Engineer: The target is a bacterial DinB-like domain-containing protein: MVPYTLAIELTPTTLRRLIDCVHADRYAEALEPDRFTLTEMVAHLADWEDLFLDRMRLAHEAPGSTVVVYDEGERAVEKHYSTRDLQHELDVFENRRRDTMDFLNGLSEEEWSKSFLHPQRGPLTIRDQVTMLLGHDLYHLEQASQYLR

The starting nanobody is: QVQLVESGGGLVQAGGSLRLSCAASGRLSTVLAIGWFRQAQGKEREFVATIILSDGSTYYTNSVKGRFTISRDDATNTVYLQMNSLKPEDTAIYYCAAAMAIGPDGSLLPNFVNYWGQGTQVTVSS

Analyst: Every structure and binding outcome here is predicted, not measured.

Engineer: Numbering sequentially along each chain, the first mutant is p.Ala101Pro, in the binder's CDR3. The alanine rests against target Leu58. What happens?

Analyst: It ranks far worse than the start, with no reliable binding pose. Proline may force a backbone shape that this position cannot accommodate. The starting design remains the template, the best so far.

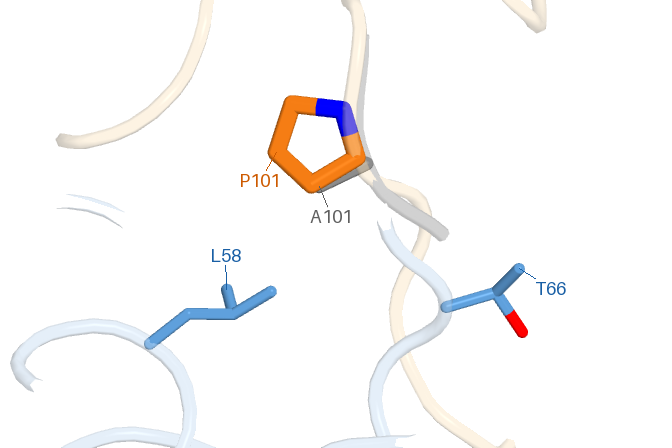
The p.Ala101Pro replacement, with the old side chain gray, the new one orange, and target Leu58 and Thr66 blue. Here and below, any dashes link polar atoms that lie close in one sampled model; the discussion ignores those that don't recur across predictions.

Engineer: What about p.Ile102Tyr? This CDR3 isoleucine makes a backbone-to-backbone hydrogen bond with Thr66, in a target loop.

Analyst: The modelled interface improves, and this becomes the template. Tyrosine keeps the bond and also packs against Thr66. Its broad ring may supply enough surface to offset two lost contacts, binder Ala101 with target Leu58 and binder Leu109 with target Ala62.

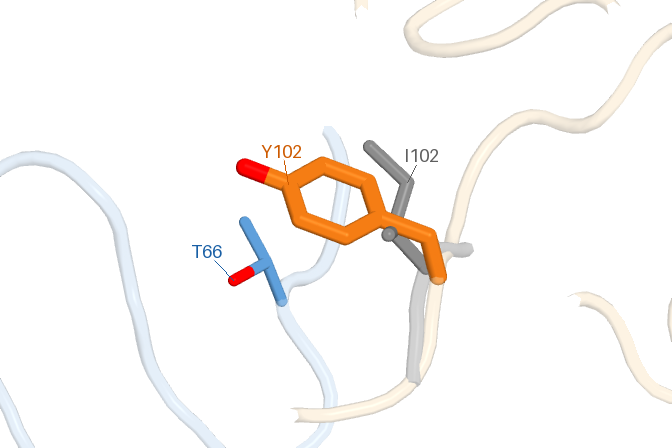
The p.Ile102Tyr replacement beside target Thr66.

Engineer: Next is p.Leu109Glu, in CDR3, where leucine now only grazes target Glu61 and Ala62.

Analyst: That gives a large predicted loss. Glutamate just brushes Ala62. With so little packing to lose, the likelier cause is a negative charge placed near the target's acidic Glu61.

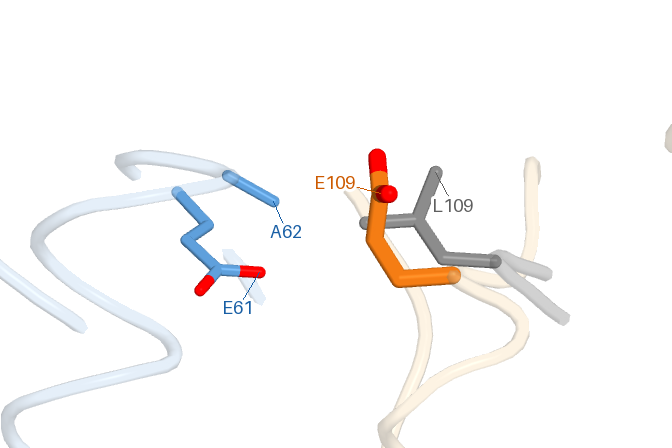
The p.Leu109Glu replacement with target Glu61 and Ala62.

Engineer: How does p.Thr30Asp/p.Tyr102Phe/p.Pro104Tyr fare? Thr30 in CDR1 touches target Tyr70, while Tyr102 and Pro104 in CDR3 meet target Thr66 and Gly64, respectively.

Analyst: It ranks far worse, and the binder cannot be placed with confidence. The new charge at 30 or the bulk at 104 could be responsible, but the three effects cannot be separated.

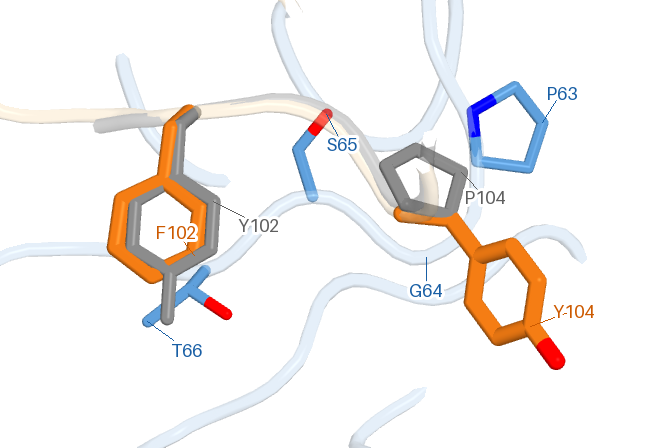
The p.Tyr102Phe/p.Pro104Tyr replacements with target Pro63, Gly64, Ser65 and Thr66.

Engineer: And p.Arg27Thr? In the template, this CDR1 arginine lies against Glu78 on a target helix and forms a salt bridge with it.

Analyst: The ranking is essentially unchanged, so the template keeps arginine. Threonine hardly reaches Glu78, which suggests the bridge adds little, as is common when water competes for the charges.

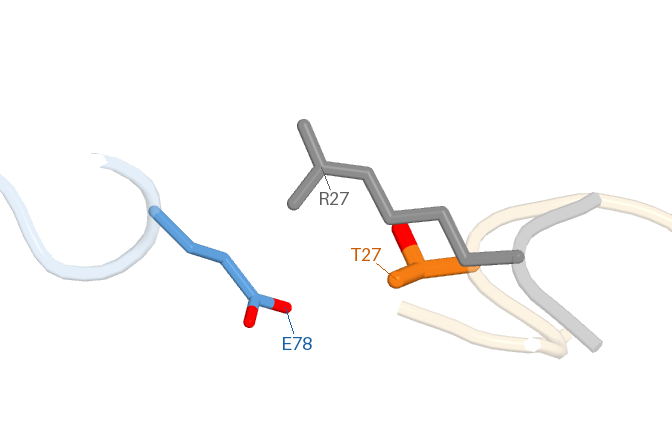
The p.Arg27Thr replacement near target Glu78.

Engineer: Also in CDR1, p.Leu32Tyr changes a leucine nestled against target Thr66, Val67 and Val68.

Analyst: The modelled interface deteriorates sharply, leaving no dependable pose. Leucine probably fits this stretch of loop closely, with too little room for a long, rigid ring.

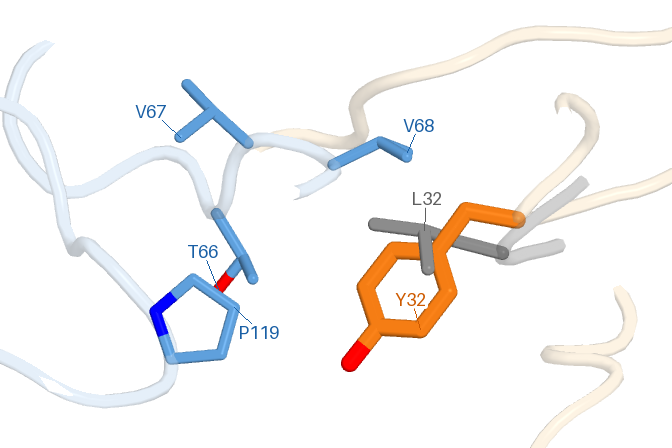
The p.Leu32Tyr replacement with target Thr66, Val67, Val68 and Pro119.

Engineer: What does p.Tyr102Val do? The tyrosine has both packing and a backbone bond with target Thr66.

Analyst: The modelled interaction gets weaker. Valine holds the bond but loses the packing, while binder Ala101 and Leu109 regain target Leu58 and Ala62. This resembles the isoleucine arrangement and suggests that the ring's contact is worth more in this template.

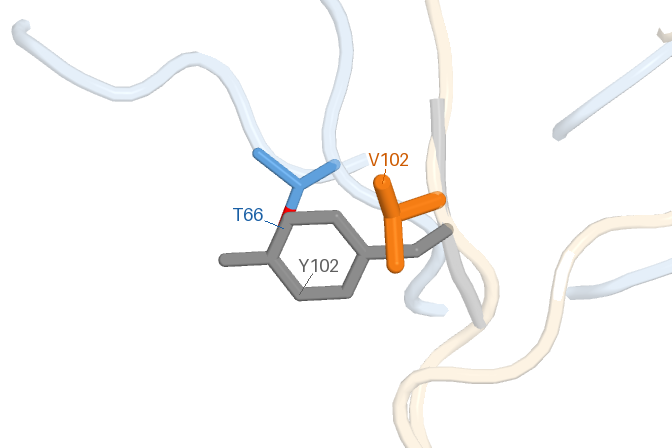
The p.Tyr102Val replacement beside target Thr66.

Engineer: And p.Tyr102Asn, at that same contact with target Thr66?

Analyst: Here the predicted loss is large, and no trustworthy pose emerges. Asparagine is small and polar, so it may lack the nonpolar surface that tyrosine, isoleucine and valine all offer.

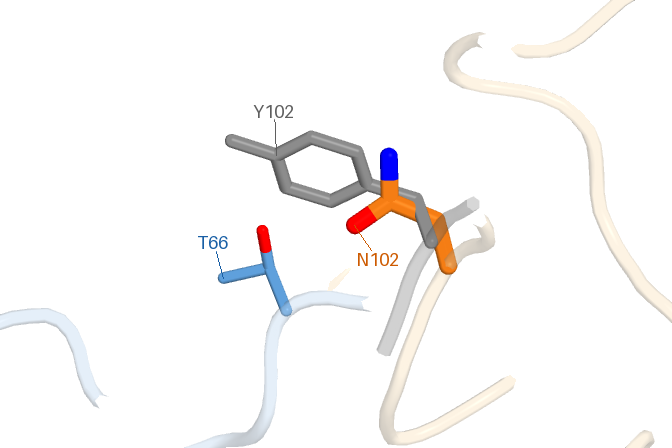
The p.Tyr102Asn replacement beside target Thr66.

Engineer: Then p.Met100Pro, in CDR3. Methionine sits against target Val68, and their backbones share a hydrogen bond.

Analyst: This mutant ranks better and becomes the template. Both Val68 contacts survive, and binder Leu109 settles against target Ala62 again. Proline has no backbone NH, but its carbonyl can still accept a hydrogen bond. Its rigidity may steady the loop here, even though it is poorly tolerated next door at 101.

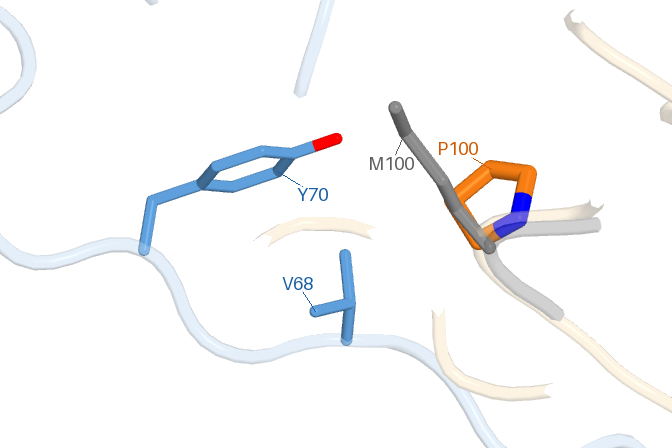
The p.Met100Pro replacement with target Val68 and Tyr70.

Engineer: Consider p.Leu32Pro/p.Ile52Leu/p.Tyr102Val. Leu32 covers target Thr66 through Val68, Ile52 in CDR2 has no consistent target contact, and Tyr102 engages target Thr66.

Analyst: It falls far below the template in rank, with no convincing pose. Valine at 102 is already unfavorable alone in the previous template, and proline at 32 may distort CDR1, but the loss cannot be assigned to one replacement.

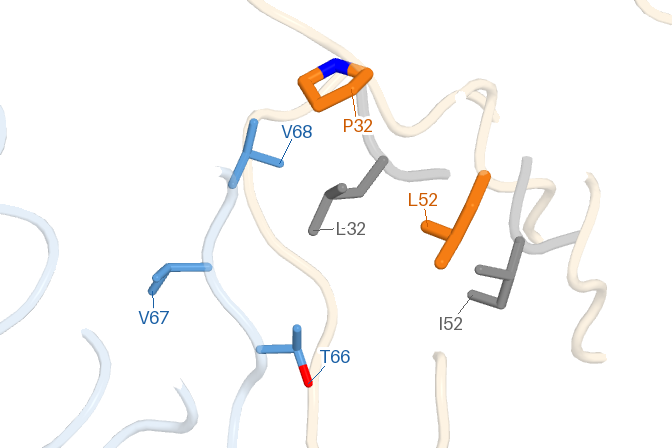
The p.Leu32Pro/p.Ile52Leu replacements with target Thr66, Val67 and Val68.

Engineer: Consider also p.Thr30Asn/p.Ser57Arg/p.Leu109Val. Thr30 touches target Tyr70, Ser57 in CDR2 has no consistent target contact, and Leu109 lies against target Glu61 and Ala62.

Analyst: There is a predicted gain, and all three enter the template. Asn30 still meets Tyr70, and the binder's Arg57 finds no lasting partner on the target. Val109 packs against Leu58 and Glu61 on a target helix, and binder Asn111 gains a hydrogen bond to Glu61. The shorter valine might let CDR3 sit closer, though its effect is not isolated.

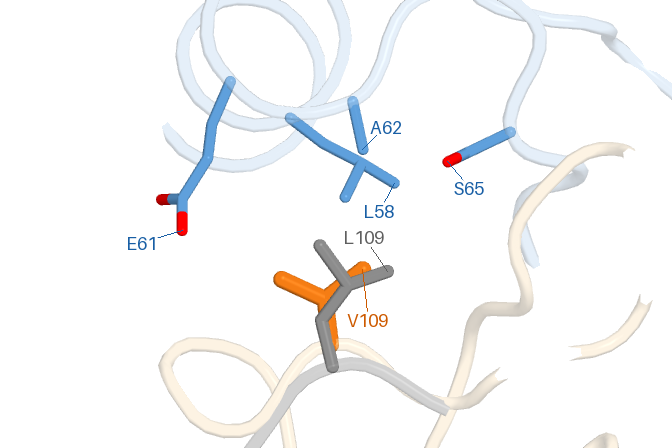
The p.Leu109Val replacement with target Leu58, Glu61, Ala62 and Ser65.

Engineer: With that valine against target Leu58 and Glu61, what comes of p.Val109Glu?

Analyst: The modelled interaction gets much weaker. Glutamate touches target Leu58 and Ala62, and binder Asn111 loses its bond to Glu61. New contacts from binder Ala101 and Phe112 to target Val67 and Asp54 do not compensate. Repulsion from Glu61 would explain both glutamate mutants at this position.

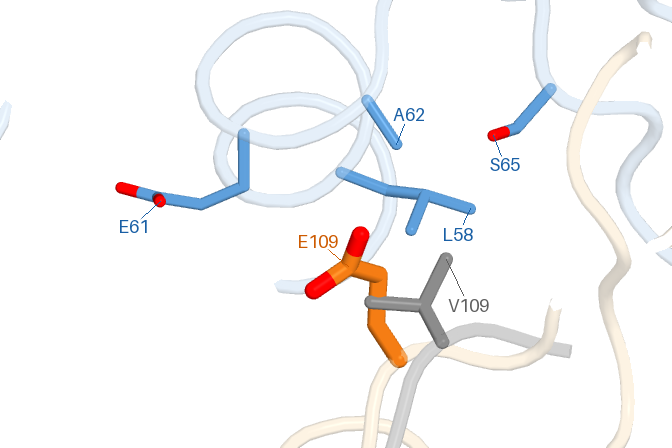
The p.Val109Glu replacement with target Leu58, Glu61, Ala62 and Ser65.

Engineer: Now p.Arg57Ser/p.Pro100Met/p.Tyr102Ile restores three starting residues. Binder Arg57 has no stable target contact, while Pro100 and Tyr102 bond to and rest on target Val68 and Thr66, respectively.

Analyst: It ranks about the same, and the template stays. Both backbone bonds persist. Ile102 lacks the Thr66 packing, binder Leu32 loses target Thr66 and Val67, and binder Pro104 gains target Ser65. These contacts do not explain why undoing two earlier gains costs so little; their value may depend on the surrounding sequence.

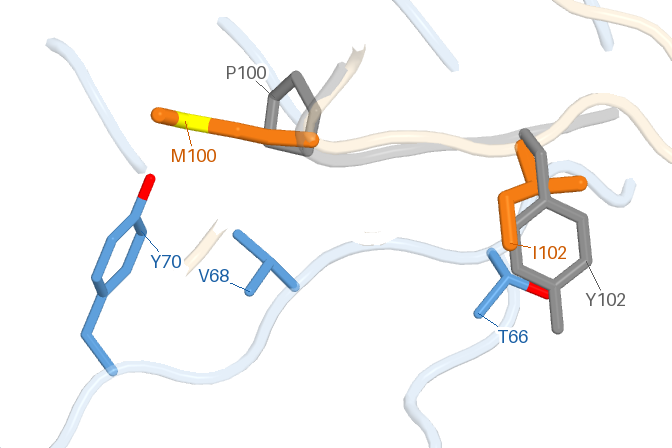
The p.Pro100Met/p.Tyr102Ile replacements with target Thr66, Val68 and Tyr70.

Engineer: What about p.Phe112Val? This CDR3 phenylalanine lies across the target's helical Arg57, Leu58 and Glu61.

Analyst: The modelled interface deteriorates greatly. Valine retains only Leu58, and binder Val109 loses target Glu61, although binder Ala101 picks up target Val67. The ring probably spans a stretch of helix that valine cannot cover.

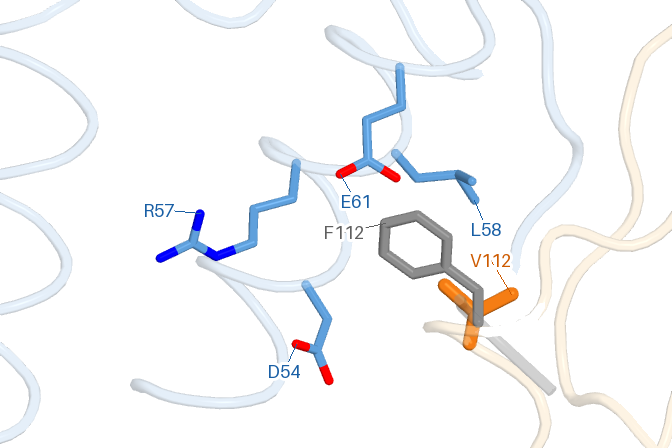
The p.Phe112Val replacement with target Asp54, Arg57, Leu58 and Glu61.

Engineer: And p.Phe112Gly, changing the same ring on target Arg57, Leu58 and Glu61?

Analyst: A predicted loss, though smaller than with valine. Glycine scarcely contacts Leu58, and binder Ala101 again gains target Val67. Missing ring contacts fit both losses, but do not explain why glycine suffers less.

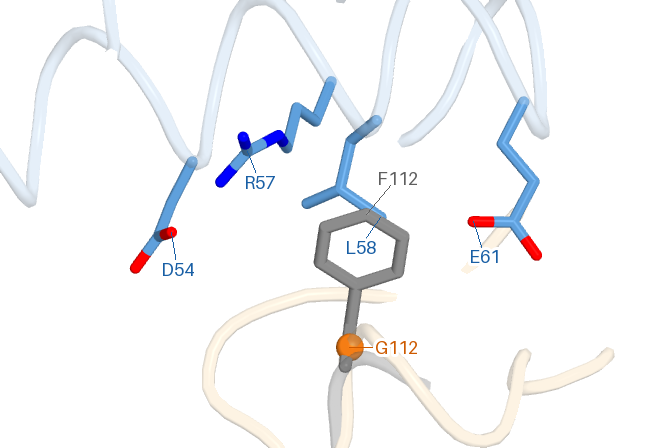
The p.Phe112Gly replacement with target Asp54, Arg57, Leu58 and Glu61.

Engineer: Which design is best overall?

Analyst: The template carrying p.Thr30Asn/p.Ser57Arg/p.Met100Pro/p.Ile102Tyr/p.Leu109Val. It ranks far better than the start and has a confidently predicted interface. Its sequence is: QVQLVESGGGLVQAGGSLRLSCAASGRLSNVLAIGWFRQAQGKEREFVATIILSDGRTYYTNSVKGRFTISRDDATNTVYLQMNSLKPEDTAIYYCAAAPAYGPDGSLVPNFVNYWGQGTQVTVSS

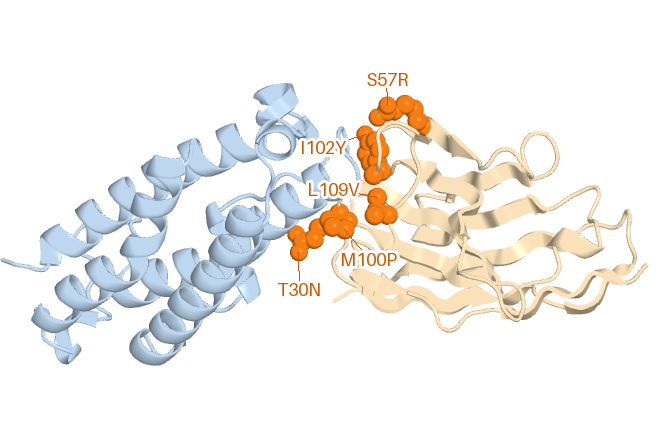
The whole final complex, with the target pale blue, the binder pale orange, and side chains that differ from the start as orange spheres.

Engineer: So what does this target want from a binder?

Analyst: The predictions favor a grip on both a loop and the adjoining helix. Along the loop, binder positions 100 and 102 form backbone bonds with target Val68 and Thr66. Proline at 100 and tyrosine at 102 each help when introduced, although methionine and isoleucine serve about as well in a later combination. Leucine suits position 32, and threonine or asparagine at 30 can meet target Tyr70.

On the helix, they favor phenylalanine at 112 across target Arg57, Leu58 and Glu61, an aliphatic residue such as valine at 109, and binder Asn111 within hydrogen-bonding reach of Glu61. The salt bridge from binder position 27 appears dispensable. The predictions argue against glutamate at 109, proline at 101, tyrosine at 32, valine or asparagine at 102, and small side chains at 112.